The target is a DUF6930 domain-containing protein from the Parcubacteria group.

Target sequence: MTLLKQDNVCPLSVEVDIAPAFGFGLITDKKGQRPGVPYLLLAAENQTGFVVGQHLAYYEEMYHHLSDIMERILLESPMHLPHQFLIKQEITRRNLQPLARSLNIKIKKTSRLTAIAEARRALSRFTSRTVS

Starting nanobody binder, numbered sequentially along the chain: QVQLQESGGGLVQPGGSLRLSCSASGSSLSINVMGWYRQALGKQRELVANIFAFFLTKYIDSVKGRFTISRDNAKNMVYLQMNSLKPEDTAVYFCNAEATGFRLSGEEYDYWGQGTQVTVSS

Predicted starting complex, target first:
Amino acid sequence: MTLLKQDNVCPLSVEVDIAPAFGFGLITDKKGQRPGVPYLLLAAENQTGFVVGQHLAYYEEMYHHLSDIMERILLESPMHLPHQFLIKQEITRRNLQPLARSLNIKIKKTSRLTAIAEARRALSRFTSRTVS
Amino acid sequence: QVQLQESGGGLVQPGGSLRLSCSASGSSLSINVMGWYRQALGKQRELVANIFAFFLTKYIDSVKGRFTISRDNAKNMVYLQMNSLKPEDTAVYFCNAEATGFRLSGEEYDYWGQGTQVTVSS
Repeated sequence: MTLLKQDNVCPLSVEVDIAPAFGFGLITDKKGQRPGVPYLLLAAENQTGFVVGQHLAYYEEMYHHLSDIMERILLESPMHLPHQFLIKQEITRRNLQPLARSLNIKIKKTSRLTAIAEARRALSRFTSRTVS
Repeated sequence: QVQLQESGGGLVQPGGSLRLSCSASGSSLSINVMGWYRQALGKQRELVANIFAFFLTKYIDSVKGRFTISRDNAKNMVYLQMNSLKPEDTAVYFCNAEATGFRLSGEEYDYWGQGTQVTVSS
């Protein structure tokens, strides 16, 4: 039995969002190949704000493989499978649908992803922090 | 409130190894960044290693290749494996946690353990 502080009666929701990775210092510094802007997927537990996974890819690769990417994140994470994904964009919902159906996970579209917003601030601080 | 407790410090000869552990308990606040800091006698506390969630790590140059930070979310633990220890690694080592999820004011909440002594001496 997994010992979670969230009491087992609370439904587990994972927020999933994909956005350009501007604040993370991603530079193509060798040979100038792949000049596009990379995108960052973040997955975070809605109630705790804990980041359960991330993935960096160009736009087409991200969405073409979104269900496979998210499946890997869920398999590599120590958390329970969520009852639902929370997402903002229809393209995210559409491309996550195959995984959600296969795992019996609901998808809910929402205008606000609070855990993602906090995770992005924390990640930006983490990546910009100078280690001396 | 988050409570942090370190363990695993001790006396070791140069070239030896130690594994520090830190358990986190308490509040339901989100903790996405945990780390290890150290403070040698007469010096300021300095970062040693940080981990974001369980997969993105940063180290100071003097410990790269020798120290490994890791985190076990199922056990709510963070670890510092310290190999090839040198006398200059002697310090009190502190566990740190940075809370997120409530940061609408722009403030970060830092939590600190009490520290564990690591002494590297012949």

All structures and effects on binding described here are computed, not measured by experiment.

## Trial 1: position 55

What happens to binding in the binder's Phe55Val variant?

Prediction: It likely goes down. In CDR2, Phe55 rests against target Val51, Gly53 and Gln54. The valine variant cannot be placed reliably, but the smaller side chain may cover too little of that stretch. The starting design remains the parent sequence.

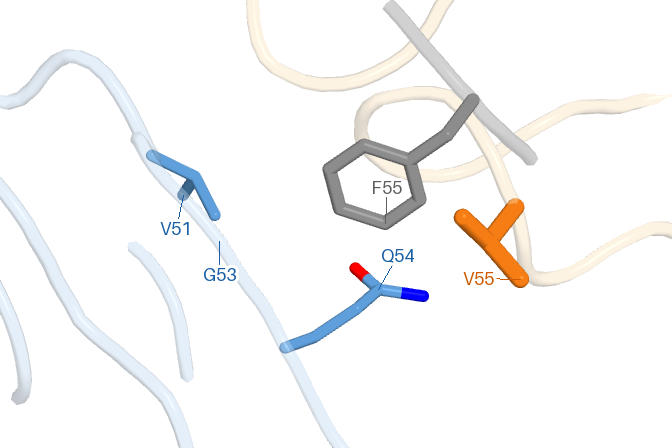
Phe55Val near target Val51, Gly53 and Gln54, with the old side chain gray, the new one orange and target residues blue. Each close-up shows one of several predicted models, with close polar atoms joined by dashes; some don't hold up in repeat predictions, and the text doesn't count them.

## Trial 2: position 56

Does binding get worse or better with Leu56Lys?

Prediction: Much worse, most likely. Leu56 of CDR2 lies against target Phe126, and with lysine no dependable pose emerges. A charged group probably pays a steep price for shedding water beside this aromatic ring. Leucine stays.

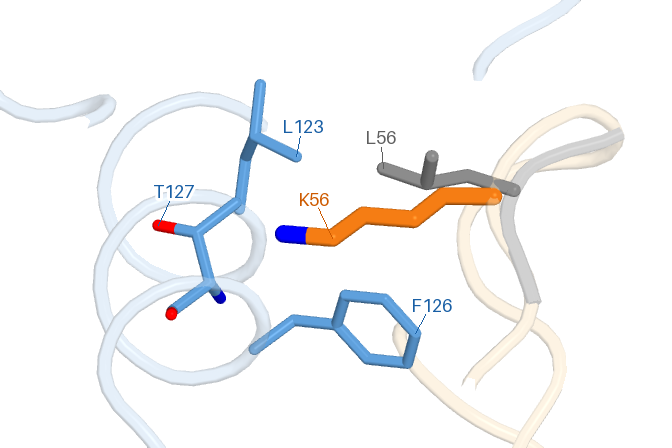
Leu56Lys laid onto the parent's pose, near target Leu123, Phe126 and Thr127.

## Trial 3: positions 50, 52, 54 and 100

What happens to binding if we go with Asn50Pro, Phe52His, Phe54Leu and Thr100Glu?

Prediction: It gets far weaker. In CDR2, Asn50 meets target Phe126, Phe52 nestles among target Val51, Ala122, Leu123 and Phe126, and Phe54 covers target Phe50 and Val52. Thr100 of CDR3 has no steady partner. The variant's placement is uncertain. Polar histidine in a greasy pocket and proline's backbone constraint are plausible causes, though neither is isolated. All four edits are dropped.

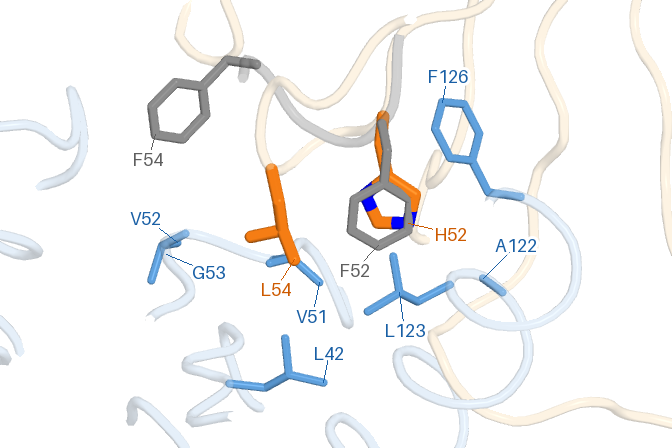
Phe54Leu and Phe52His laid onto the parent's pose, near target Leu42, Val51, Val52, Gly53, Ala122, Leu123 and Phe126.

## Trial 4: position 53

Does the Ala53Gly variant hold on to the target more tightly?

Prediction: Seemingly yes. Ala53 of CDR2 presses on target Val51, whereas glycine only grazes target Phe50 and Val51. Binder Arg71 and Asn73 now reach target Phe50 and Pro78, respectively. Meanwhile, binder Phe55 eases off target Val51 and Gly53, and binder Lys58 loses its hydrogen bond to the backbone of target Thr127. Removing the methyl group may give the loop room or flexibility to settle differently. This variant becomes the parent sequence.

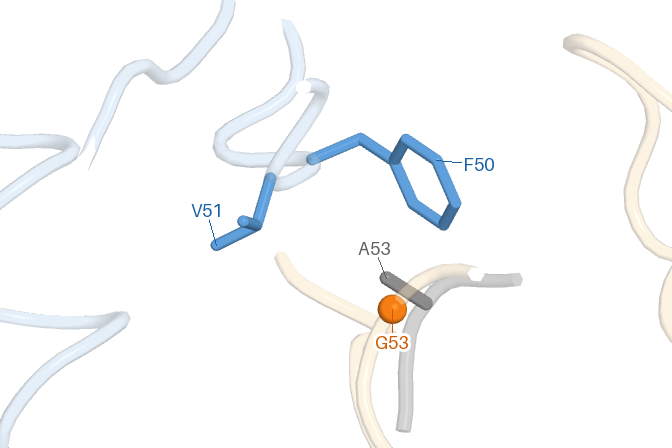
Ala53Gly beside target Phe50 and Val51.

## Trial 5: positions 28, 51, 54 and 56

What's the binding verdict on Ser28Gly, Ile51Leu, Phe54Arg and Leu56Tyr?

Prediction: Unfavorable, with weaker binding. Ser28 of CDR1 makes no lasting contact, and Ile51 of CDR2 just brushes target Phe126. Binder Phe54 sits against target Phe50 and Pro78, and binder Leu56 against target Phe24 and Phe126. No trustworthy pose is found for the variant, but adding charge and polarity at these hydrophobic contacts could explain the loss. The parent sequence is unchanged.

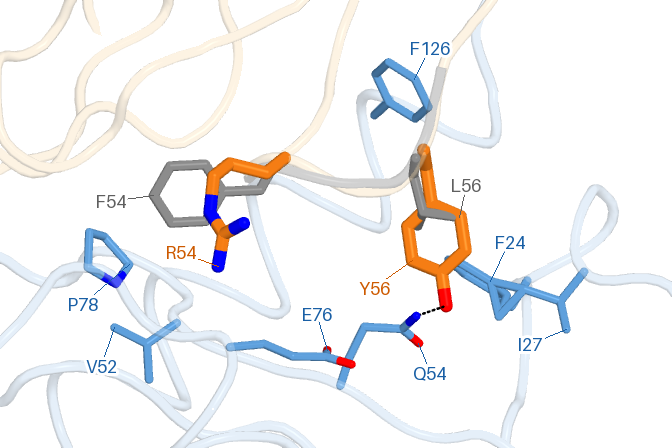
Leu56Tyr and Phe54Arg near target Phe24, Ile27, Val52, Gln54, Glu76, Pro78 and Phe126.

## Trial 6: position 55

Is Phe55Val likely to strengthen binding now that the binder carries Gly53?

Prediction: No, it is probably neutral. Phe55 now only skims target Val52, Gly53 and Gln54, so there seems to be less to lose than in trial 1. Valine fits against target Gln54.

Binder Phe52 gains a backbone hydrogen bond to target Gln54 but leaves target Val51. Binder Leu56 trades target Phe126 for Leu40, binder Phe54 leaves target Pro78, and binder Asn73 bonds to the backbone of target Glu76. These shifts appear to cancel, and the edit is not adopted here.

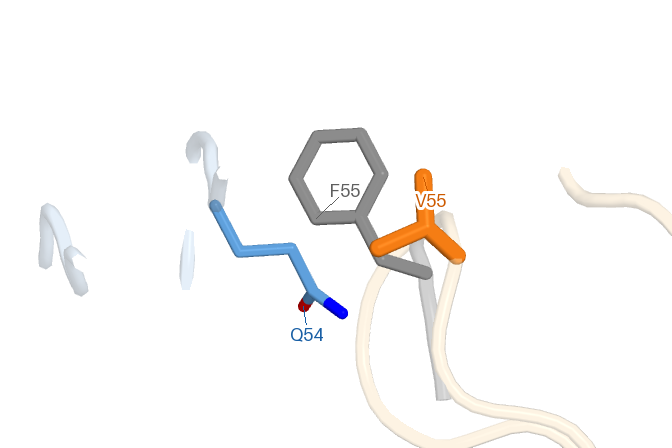
Phe55Val beside target Gln54, with the old binder laid onto the new pose.

## Trial 7: positions 28, 51, 52 and 55

What happens to binding in the variant with Ser28Phe, Ile51Glu, Phe52Tyr and Phe55Trp?

Prediction: It likely goes down sharply. Binder Ser28, Ile51 and Phe55 have little or no contact to lose, but Phe52 occupies the pocket formed by target Val51, Ala122, Leu123 and Phe126. With the new arrangement unresolved, the cause is open. Tyrosine's hydroxyl may not suit the pocket, or glutamate may disturb the nanobody's fold at a normally inward-facing position. None is kept.

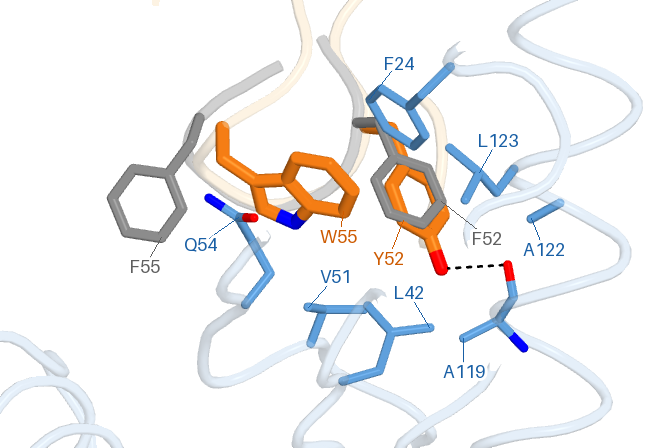
Phe52Tyr and Phe55Trp near target Phe24, Leu42, Val51, Gln54, Ala119, Ala122 and Leu123.

## Trial 8: position 102

Does binding get worse or better with Phe102Met?

Prediction: Most likely neither. Phe102 of CDR3 leans on target Glu118, while methionine finds no regular partner. Binder Tyr37 replaces Ile60 against target Val131, and binder Lys58 and Arg71 lose their links to target Arg129 and Phe50, respectively. The ring apparently contributes little in this pose. The parent sequence keeps Phe102.

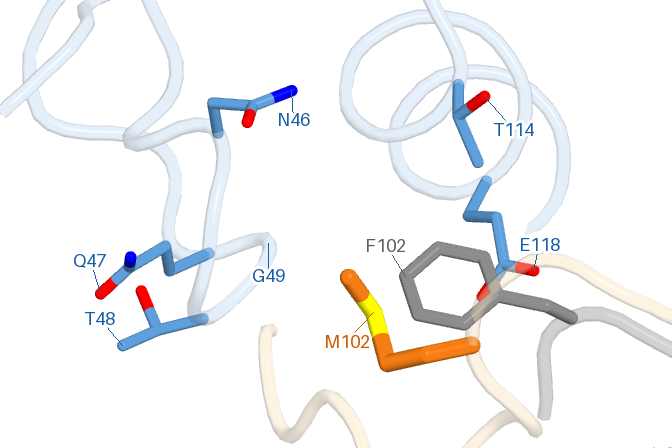
Phe102Met near target Asn46, Gln47, Thr48, Gly49, Thr114 and Glu118.

## Trial 9: positions 30, 55, 98 and 108

What happens to binding if we go with Ser30Ala, Phe55Val, Glu98Asp and Glu108Ala?

Prediction: It improves. In CDR1, Ala30 settles on target Gly49, which serine only brushed, and in CDR2, Val55 again meets target Gln54. In CDR3, the shorter Asp98 keeps glutamate's salt bridges to target Arg125 and Arg129. Ala108 gives up a salt bridge to target Arg125 but still lies against it, and binder Asp110 gains one with target Arg129.

The acidic groups may now match the arginines better. However, only Phe55Val has been tried alone on this parent, without a predicted gain, so no single edit earns the credit. All four enter the parent sequence.

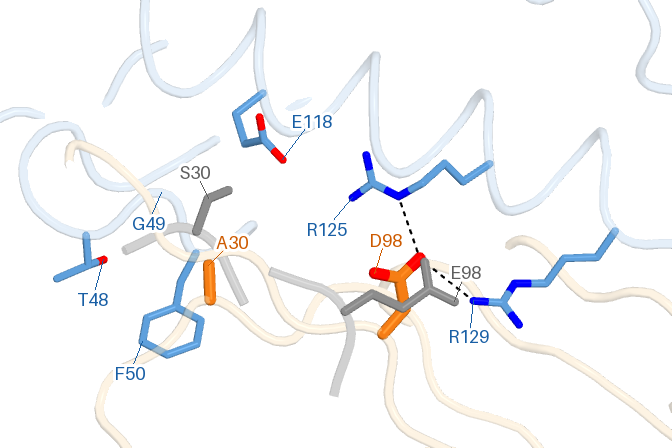
Glu98Asp and Ser30Ala near target Thr48, Gly49, Phe50, Glu118, Arg125 and Arg129.

## Trial 10: positions 30, 53, 56 and 98

Does the variant with Ala30Met, Gly53Arg, Leu56Arg and Asp98Gly hold on more tightly?

Prediction: Seemingly not; its grip loosens greatly. Binder Ala30 and Gly53 are small residues beside target Gly49 and Gln54, respectively, and binder Leu56 contacts target Phe24, Leu40 and Phe126. The variant yields no convincing pose. Glycine cannot replace the salt bridges from binder Asp98 to target Arg125 and Arg129, and the other edits plausibly add crowding and buried charge. The parent sequence stands.

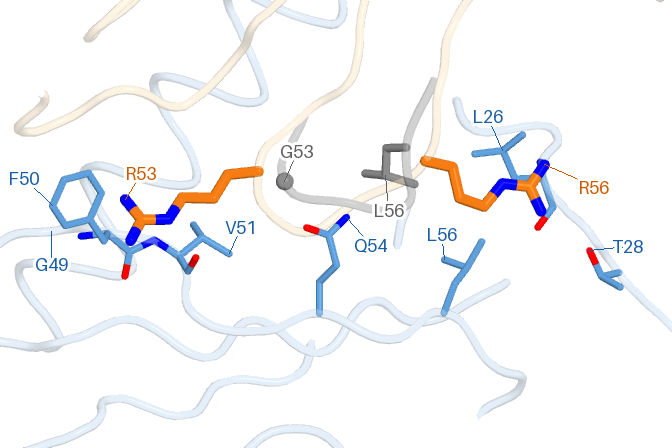
Leu56Arg and Gly53Arg laid onto the parent's pose, near target Leu26, Thr28, Gly49, Phe50, Val51, Gln54 and Leu56.

## Trial 11: position 102

What's the binding verdict on Phe102Leu?

Prediction: Unfavorable, with weaker binding. In this parent, Phe102 spreads across target Gln47, Thr48, Gly49, Thr114, Ala115 and Glu118, while leucine hardly reaches even Glu118. Binder Thr100 also loses its hydrogen bond to target Glu118 and leans on target Arg125, which binder Ala108 leaves. New contacts from binder Leu29 and Ala30 to target Thr48 apparently fail to compensate. Unlike in trial 8, the ring has a broad patch to lose. The edit is discarded.

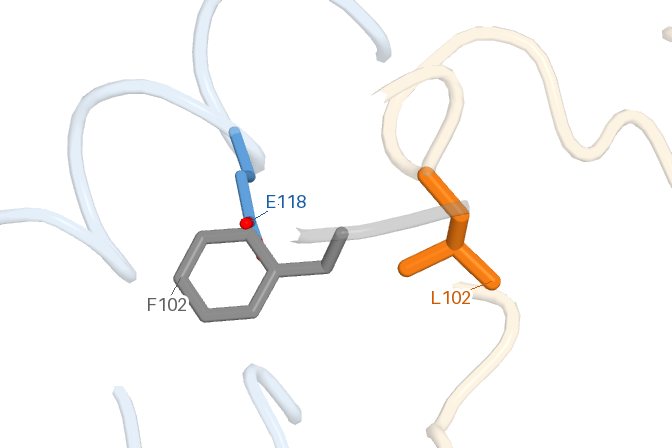
Phe102Leu beside target Glu118, with the old binder laid onto the new pose.

## Trial 12: positions 29, 50, 52 and 56

Are Leu29Gln, Asn50Pro, Phe52His and Leu56Pro likely to strengthen binding?

Prediction: No, they probably weaken it severely. Leu29 of CDR1 has no stable contact, but binder Asn50, Phe52 and Leu56 all surround target Phe126. Phe52 also reaches target Leu42, Ala119, Ala122 and Leu123. The variant cannot be positioned with confidence. Prolines may distort CDR2 while histidine makes its core more polar. Nothing is carried forward.

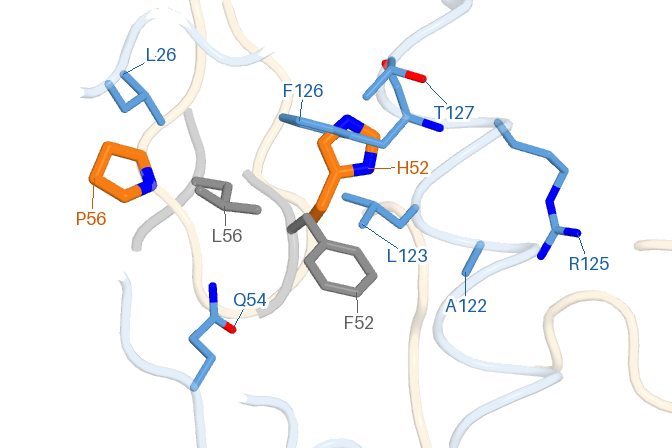
Phe52His and Leu56Pro laid onto the parent's pose, near target Leu26, Gln54, Ala122, Leu123, Arg125, Phe126 and Thr127.

## Trial 13: positions 100, 102 and 107

What happens to binding in the variant with Thr100Ser, Phe102Val and Glu107Lys?

Prediction: It likely goes down. All three edits lie in CDR3. Thr100 hydrogen-bonds to target Glu118 and Arg125, whereas serine merely rests on Arg125. Val102 retains only a glancing touch of target Glu118, and binder Ala108 leaves target Arg125. Neither residue at binder position 107 makes steady contact, though lysine adds positive charge to a loop facing arginines. CDR3 seems less well anchored overall, and the parent sequence is retained.

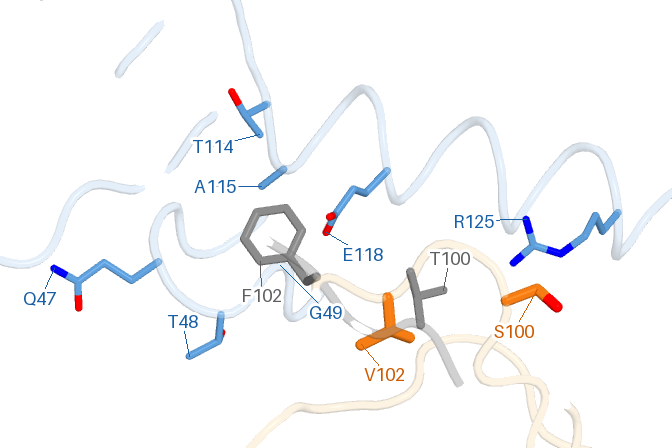
Phe102Val and Thr100Ser near target Gln47, Thr48, Gly49, Thr114, Ala115, Glu118 and Arg125.

## Trial 14: positions 28, 101 and 102

Does binding get worse or better with Ser28Gly, Gly101Asn and Phe102Val?

Prediction: Better, most likely. Binder positions 28 and 101 have no consistent contact before or after. This time Val102 holds much of phenylalanine's patch: target Thr48, Gly49, Thr114 and Ala115. Target Glu118 loses its hydrogen bond from binder Thr100 but gains bonds from binder Ser105 and the backbone of binder Gly106.

Compared with trial 13, this suggests that valine's fit depends on the surrounding loop, although no edit is isolated. All three join the parent sequence.

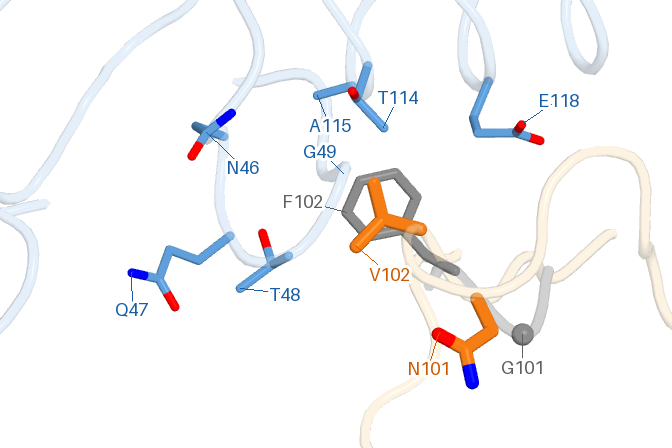
Phe102Val and Gly101Asn near target Asn46, Gln47, Thr48, Gly49, Thr114, Ala115 and Glu118.

## Trial 15: positions 53, 54, 56 and 57

What happens to binding if we go with Gly53Ala, Phe54Tyr, Leu56Tyr and Thr57Asn?

Prediction: It gets weaker. In CDR2, Ala53 returns to target Val51, Tyr54 adds target Val52 to its contact with target Phe50, and Tyr56 keeps leucine's partners while adding target Gln54. Asn57, like threonine, only grazes target Phe126. Yet the backbone hydrogen bonds from binder positions 52 and 54 to target Gln54 disappear. Extra bulk may push the loop out of alignment, consistent with trial 4. These edits are set aside.

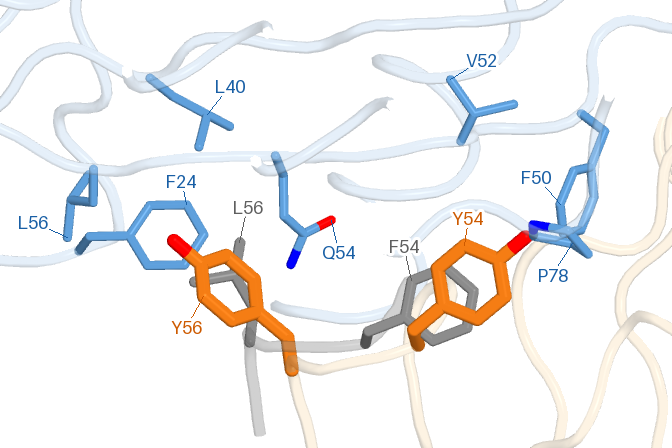
Leu56Tyr and Phe54Tyr near target Phe24, Leu40, Phe50, Val52, Gln54, Leu56 and Pro78.

## Trial 16: position 100

Does the Thr100Ser variant hold on to the target more tightly?

Prediction: Seemingly not; its grip stays similar. Thr100 of CDR3 now only skims target Arg125, while serine lies against target Glu118 and hydrogen-bonds to it. Binder Leu47 and Asp98 also gain packing against target Val131 and Arg125, respectively. The contacts do not explain why this brings no benefit. The parent sequence keeps Thr100.

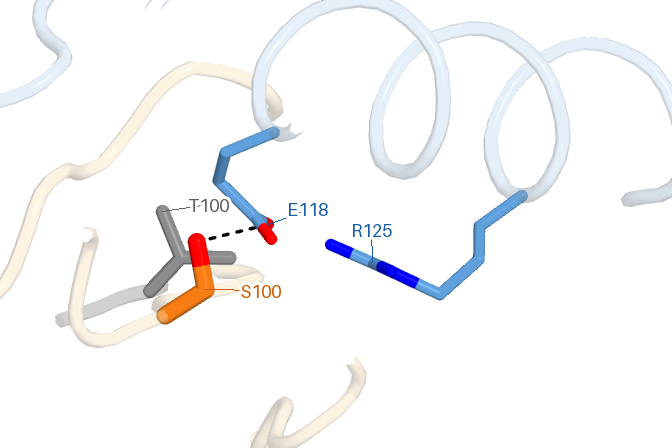
Thr100Ser near target Glu118 and Arg125.

## What the predictions favor

The best design comes from trial 14 and carries Ser28Gly, Ser30Ala, Ala53Gly, Phe55Val, Glu98Asp, Gly101Asn, Phe102Val and Glu108Ala. It is predicted to bind far better than the starting design, with a confidently modelled interface.

Final sequence: QVQLQESGGGLVQPGGSLRLSCSASGSGLAINVMGWYRQALGKQRELVANIFGFVLTKYIDSVKGRFTISRDNAKNMVYLQMNSLKPEDTAVYFCNADATNVRLSGEAYDYWGQGTQVTVSS

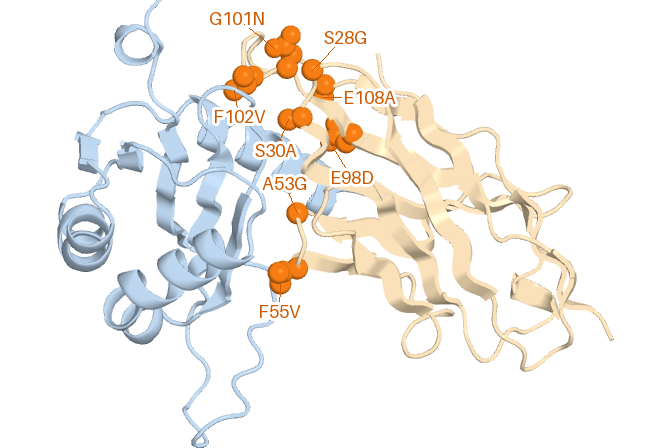
The final complex, with the target pale blue, the binder pale orange and side chains that differ from the start as orange spheres.

The predictions favor a hydrophobic CDR2 around target Phe126. Binder Phe52 fills the pocket beside target Leu42, Ala119, Ala122 and Leu123, binder Leu56 reaches target Phe24 and Leu40, and binder Phe54 covers target Phe50. Glycine is preferred to alanine at binder position 53, and with it valine suffices at 55. In this arrangement the CDR2 backbone hydrogen-bonds to target Gln54.

Around that core, binder Asn32 bonds to the backbone of target Gly49 and Val51, and binder Lys58 to that of target Phe126, Thr127 and Arg129. Target Arg125 and Arg129 suit acidic partners, supplied by binder Asp98 and Asp110, while target Glu118 accepts hydrogen bonds from binder Ser105 and Gly106. The patch around target Gly49 accommodates alanine at binder position 30 and phenylalanine or, in a suitable loop, valine at 102.

The predictions disfavor lysine at binder position 56 and leucine at 102. On the less direct evidence of combined edits, they also argue against polar replacements for binder Phe52, prolines or added bulk and charge in CDR2, and removing the acid at binder position 98.